Interviewer: What surface does the binder cover on this target, a cysteine-rich CPCC domain-containing protein from Bacillales?

The target sequence is: MKYTCQCCGYKTLREGTRDSYDICKVCFWEDDLVQNEDPDFEGGANEVSLRQAQRNFKLFGVSEMIYKNNVVKPVVGGYAKDKNFNPL

The starting nanobody, numbered sequentially along its chain, is: QVQLVETGGGLVQPGGSLRLSCTASGFDFSDHRMHWVRQAPGKGLEWLSSIKPGGIGISYADSVKGRFTISRDNAKNTLYLQMNSLQPDDTAVYFCARMGYRFRPSENDYWGQGTQVTVSS

Backbone model:
């Protein structure tokens, strides 16, 4: 079962605990509960906040630009978009 | 089939240097945060350093900051720890590990068997 990444909205995460720090293959957001709950918190597992990461994904397809070459397109990875995903 | 193999340990005099290597197989090394952890005789595990997939987001424990340097070579699937200014208190088994941001046990954590570092006159 795959869980929804809070940055990109694709079902990419294998860990359901939200304290797993699983890394999304689509946008490379690391699932950090503190940053998920406080979307303006910077410098957790991810250098940027969740809010900034969502903006980066919309503009550039990645949570942080340094990971531009690490991500896969959702179709290539077979990842489905969560229809209930509501971005910040 | 995840394997992590540490090498480069040995006996060294105080003030000396060693470089540890950790060769990874069985997973996409370049996609994972990696850690160095050590265990001194009769003591618990001590987290030392971590590094993000992009080679950034490097963190160190205060006990090793300024003396140890973590790095990675994703093309060789290898994690490194350069240890300088070694002291007797650095004597331990050194492990590399694949785990998340926080040093917490998880069923998705993988550990090597470790390499012994001994700092003694």
């Amino acid at each position: 079962m795959k869980y929804t990444c809070q940055c990109c909205g694709y079902k990419t995460l294998r860990e359901g605990t939200r304290d797993s720090y699983d890394i999304c293959k689509v946008c490379f957001w690391e699932d950090d509960l503190v940053q998920n709950e406080d979307p303006d918190f910077e410098g957790g597992a991810n250098e940027v906040s969740l809010r900034q990461a969502q903006r980066n994904f919309k503009l550039f397809g990645v949570s942080e630009m340094i990971y531009k070459n690490n991500v896969v397109k959702p179709v290539v990875g077979g990842y489905a978009k969560d229809k209930n995903f509501n971005p910040l | 089939q995840v394997q992590l193999v540490e090498t480069g340990g040995g006996l060294v005099q105080p003030g000396g240097s060693l470089r540890l290597s950790c060769t990874a197989s069985g997973f996409d090394f370049s996609d994972h945060r990696m850690h160095w952890v050590r265990q001194a005789p009769g003591k618990g595990l001590e987290w030392l350093s971590s590094i993000k997939p992009g080679g950034i987001g490097i963190s160190y424990a205060d006990s090793v900051k300024g003396r140890f340097t973590i790095s990675r070579d994703n093309a060789k699937n290898t994690l490194y720890l350069q240890m300088n200014s070694l002291q007797p208190d650095d004597t331990a088994v050194y492990f590399c590990a694949r785990m998340g941001y926080r040093f917490r046990p998880s069923e998705n954590d993988y550990w090597g068997q470790g390499t012994q570092v001994t700092v003694s006159s």

Designer: It covers short strands and neighbouring loops, with a mix of charged, hydrophobic and glycine residues. All structures and binding effects here are predictions from modelled interfaces, not measurements.

Interviewer: In the first round, how would you characterise N108M, in the binder's CDR3 loop?

Designer: Predicted binding suffers. A polar amide gives way to a hydrophobic side chain, but neither design has a reliable pose, so contacts cannot say why. The start remains our baseline.

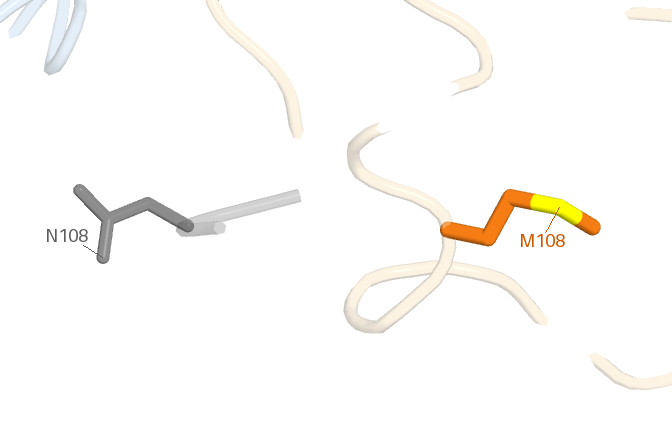
N108M, with the old binder laid onto the new pose: the old side chain is gray, the new one orange, and target residues, blue in other close-ups, are too distant to draw. Only one of the repeated predictions is pictured each time, with dashes for its possible hydrogen bonds; the description keeps to bonds found in a majority of the models.

Interviewer: Up, down or flat after Y101E, also in CDR3?

Designer: Down, by prediction. An aromatic ring becomes an acid, and the binder's placement stays too uncertain to explain the loss. Y101 stays.

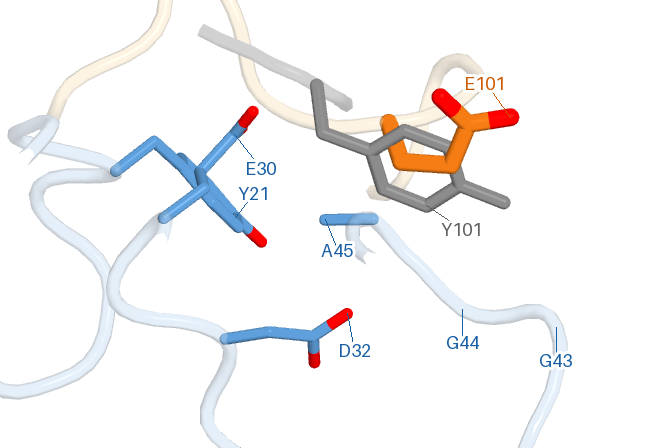
Y101E, with target residues including Y21, E30, G44 and A45.

Interviewer: Should R33Y, in CDR1, go forward?

Designer: No; it seems to undermine modelled binding. It removes a positive charge, though there is still no dependable pose to interpret.

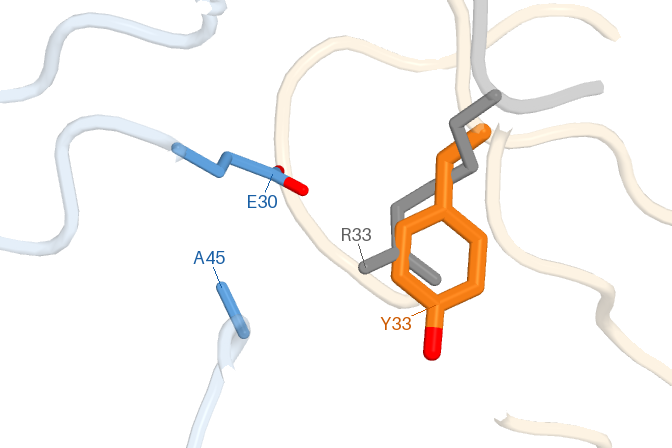
R33Y, with target E30 and A45.

Interviewer: Any binding penalty from D31S, in CDR1?

Designer: None; it's a predicted bonus, and D31S enters the baseline. A credible pose now emerges, with S31 making a backbone-to-backbone hydrogen bond to target I23 and another hydrogen bond to target K25. Removing an acid near the target's D22 may let the backbones pair.

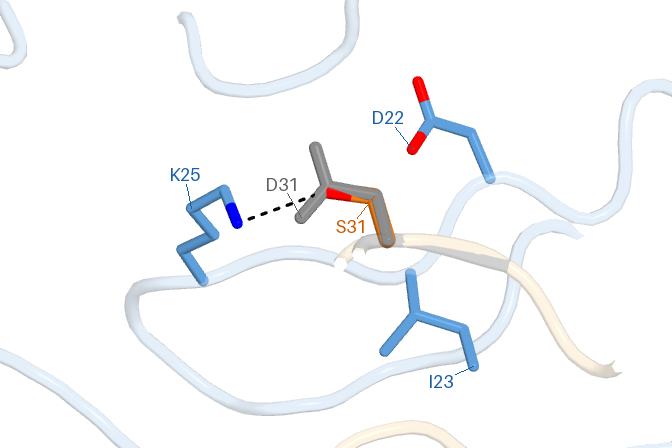
D31S, with target D22, I23 and K25, the old binder laid onto the new pose.

Interviewer: How does G100P, in CDR3, affect recognition?

Designer: Predicted recognition suffers badly, so glycine stays. It only grazes target Y21, yet with proline the binder has no clear placement. The loop may need glycine's small size or backbone freedom.

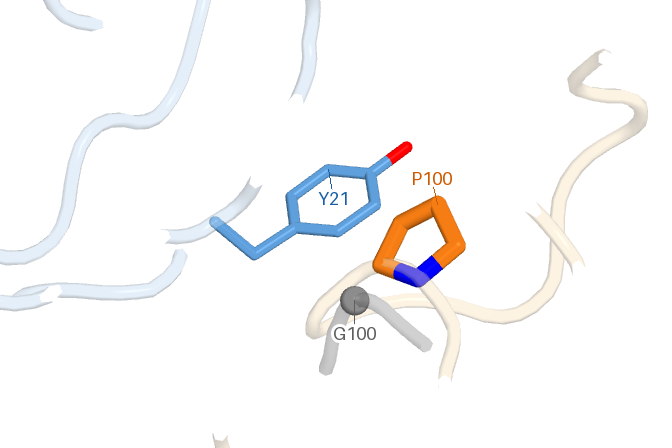
G100P, with target Y21.

Interviewer: Does D28T, in CDR1, make a better or a worse binder?

Designer: A worse one, as computed. D28 forms salt bridges with target R14 and K25. Neutral threonine cannot, which probably explains why the pose becomes uncertain. D28 is kept.

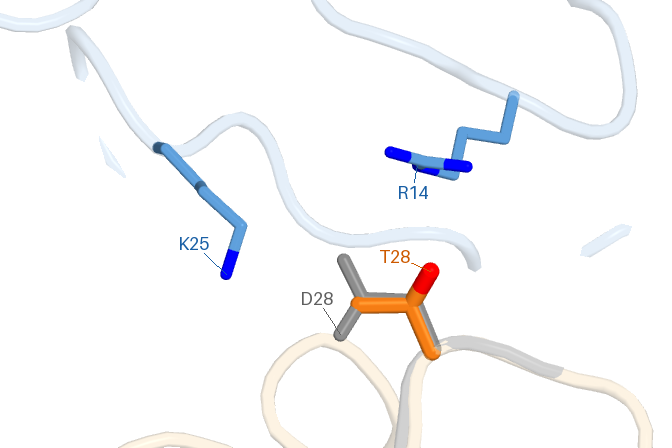
D28T, with target R14 and K25, the variant laid onto the earlier pose.

Interviewer: What is the effect of nearby S30K?

Designer: Binding is expected to suffer, and the change is dropped. S30 hydrogen-bonds to target K25, whereas lysine leaves no trustworthy pose, plausibly because the two positive charges repel.

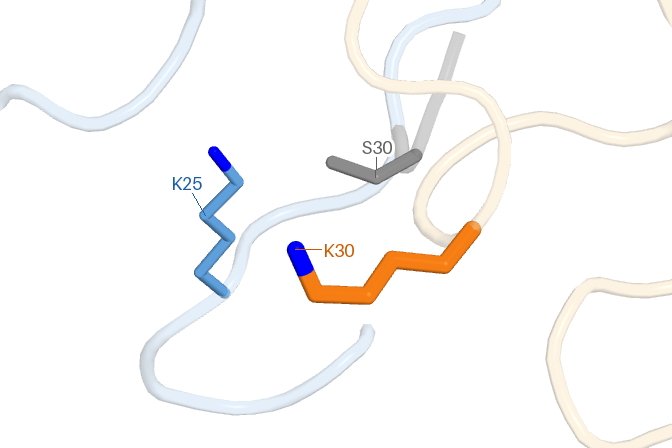
S30K, with target K25.

Interviewer: Which way does binding go with G100F?

Designer: Far down in the prediction, so the baseline stands. Glycine's light touch on target Y21 gives way to an unresolved pose. A bulky ring may not fit there, or may distort the loop.

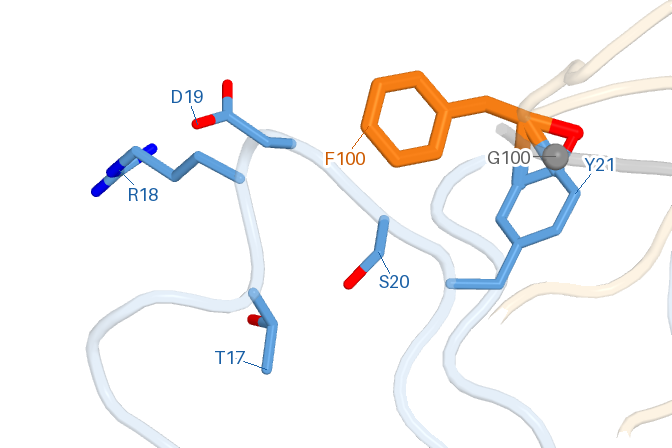
G100F, with target T17 through Y21.

Interviewer: Does I56V, in CDR2, belong in the next round?

Designer: Yes; it seems to boost predicted binding greatly and joins the baseline. Isoleucine rests against target F28 and Y67, and valine keeps both while adding N70. Binder K52 also gains contact with target I23, although binder S31 loses its bond to target K25. Trimming one carbon may let the loop seat more closely.

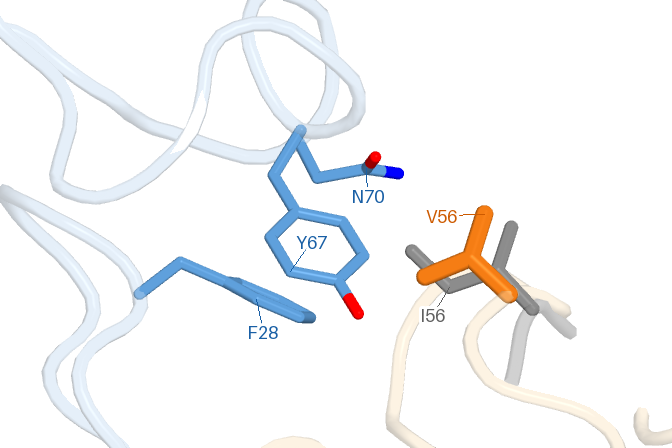
I56V, with target F28, Y67 and N70.

Interviewer: Is there a penalty for R33N?

Designer: Yes, a large predicted one, so R33 remains. Arginine makes a salt bridge with target E30 and a hydrogen bond to the backbone of target A45. Asparagine manages only a hydrogen bond to E30. Other contacts shift, with gains and losses, but apparently nothing replaces arginine's charge and reach.

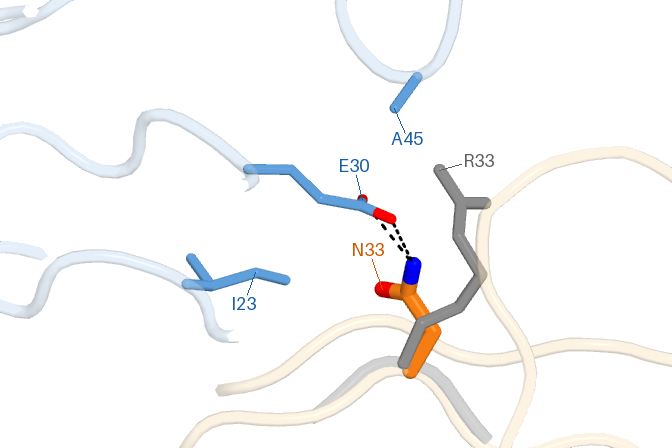
R33N, with target I23, E30 and A45.

Interviewer: What happens to recognition with P53M, in CDR2?

Designer: Modelled recognition suffers greatly, and proline stays. It nestles against target I23 and F28. Methionine keeps both and adds K25, while binder S31 gains a hydrogen bond to target D22, so the contacts don't explain the loss. Perhaps proline's rigidity holds the loop in shape.

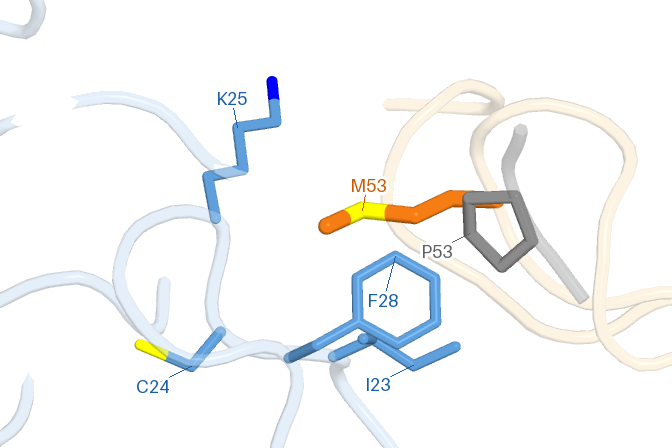
P53M, with target I23, C24, K25 and F28.

Interviewer: Better or worse with K52R, next door?

Designer: A far worse binder, by prediction. Lysine lies against target I23 and F28, forms a salt bridge with E30 and hydrogen-bonds to the A45 backbone. Arginine keeps only that last bond, turning instead to target N46, E47, E64 and Y67. Its broader head probably fits lysine's niche poorly despite the same charge. K52 is retained.

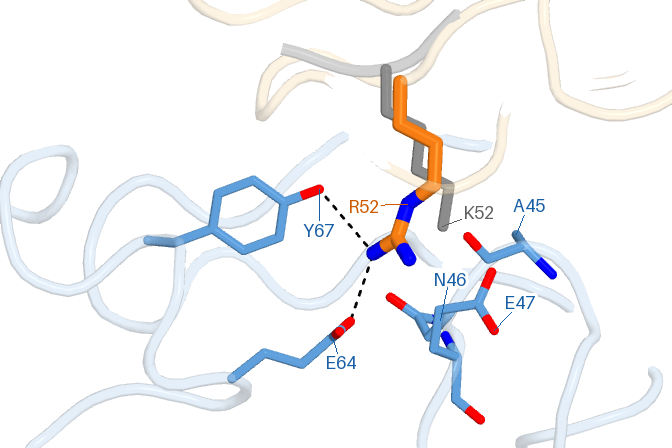
K52R, with target A45, N46, E47, E64 and Y67, the old binder laid onto the new pose.

Interviewer: How would you describe the effect of S30D?

Designer: Computed binding improves, and S30D joins the baseline. Serine's hydrogen bond to target K25 becomes a glancing contact, so direct bonding doesn't account for it. Longer-range attraction between the acid and that lysine may.

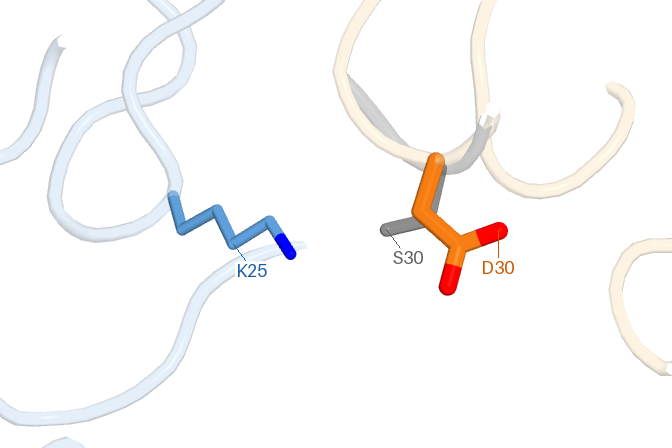
S30D, with target K25.

Interviewer: Up, down or flat with P53L?

Designer: Down, as modelled, so P53 stays. Leucine keeps target F28 but trades I23 for Y67 and N70. Among other shifts, binder D30 gains a salt bridge with target K25, while binder V56 loses target F28 and N70. Leucine may crowd the valine as well as loosen the loop.

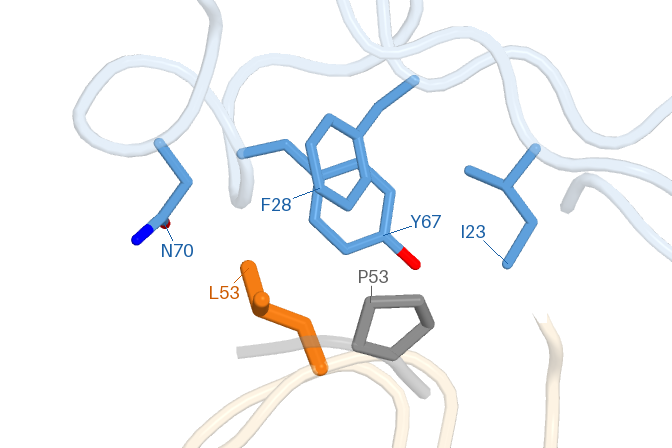
P53L, with target I23, F28, Y67 and N70.

Interviewer: Should V56A be carried forward?

Designer: It's optional; predicted binding seems unaffected, and the baseline keeps valine. Alanine still meets target F28 and Y67 but loses N70. That suggests valine's advantage over isoleucine comes more from shedding bulk than from touching N70.

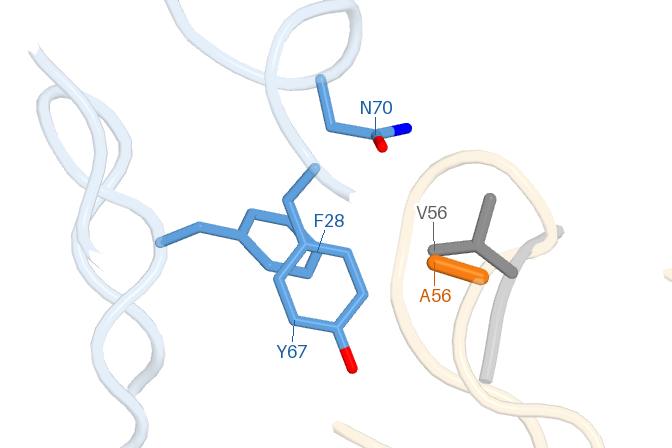
V56A, with target F28, Y67 and N70.

Interviewer: Any penalty from G100E?

Designer: Yes, a computed penalty, so G100 remains. Where glycine brushes target Y21, glutamate packs against it and adds a hydrogen bond. But binder R33 and N108 lose their hydrogen bonds to the target backbone at A45 and D19, respectively. A side chain here seems to disturb contacts around it.

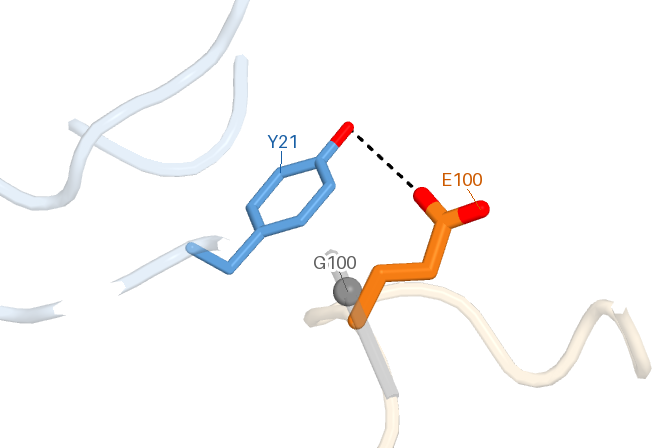
G100E, with target Y21.

Interviewer: How does recognition respond to R98N, at the base of CDR3?

Designer: It is predicted to suffer, and R98 is kept. Arginine forms a salt bridge with target E15, while asparagine holds no lasting contact, presumably being too short and lacking the charge.

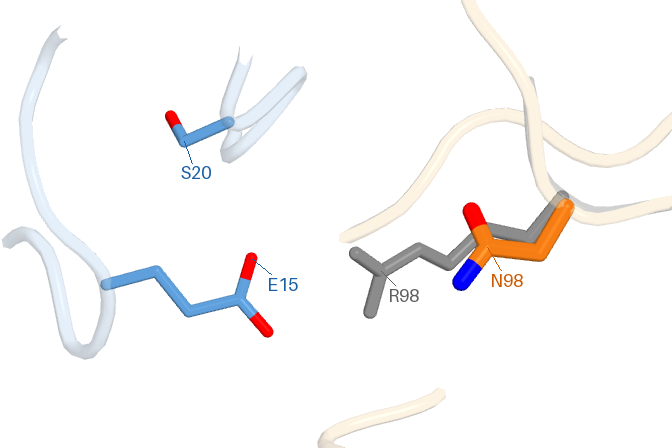
R98N, with target E15 and S20.

Interviewer: Does D30R give a better or a worse binder?

Designer: A much worse one in the prediction, so D30 stays. Aspartate skims target K25, whereas arginine puts a like charge beside it, and binder K52 loses its salt bridge with target E30. Repulsion would fit S30K too.

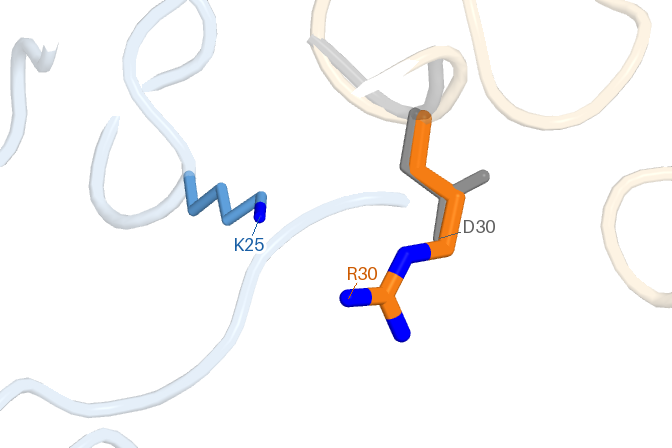
D30R, with target K25.

Interviewer: Which design ranks highest overall?

Designer: The one carrying S30D/D31S/I56V, which has a confidently modelled interface and is predicted to bind far better than the start.

Its sequence is: QVQLVETGGGLVQPGGSLRLSCTASGFDFDSHRMHWVRQAPGKGLEWLSSIKPGGVGISYADSVKGRFTISRDNAKNTLYLQMNSLQPDDTAVYFCARMGYRFRPSENDYWGQGTQVTVSS

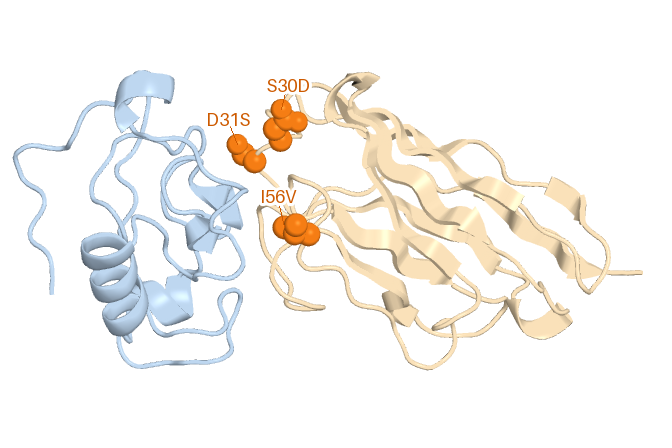
The whole final complex, with the target pale blue, the binder pale orange and the S30D/D31S/I56V side chains as orange spheres.

Interviewer: So what does this target want from a binder?

Designer: The predictions favor matched charges. Binder D28 pairs with target R14 and K25, with a second acid at binder position 30 close to K25. Binder R33 and K52 both pair with target E30, and binder R98 with target E15. At binder position 31, where the backbone bonds to target I23, small neutral serine is preferred to aspartate.

Over the hydrophobic patch of target I23, F28 and Y67, they favor a compact CDR2, with proline at 53 and valine or alanine at 56. In CDR3 they favor glycine at 100, Y101 lying against target G44 and A45, and N108 hydrogen-bonding to the backbone of target D19.

They argue against a positive charge at binder position 30, against losing the charges at 28, 33 or 98, and against arginine in place of K52. Replacing G100 or P53 is also disfavored, even when the new side chain touches more of the target.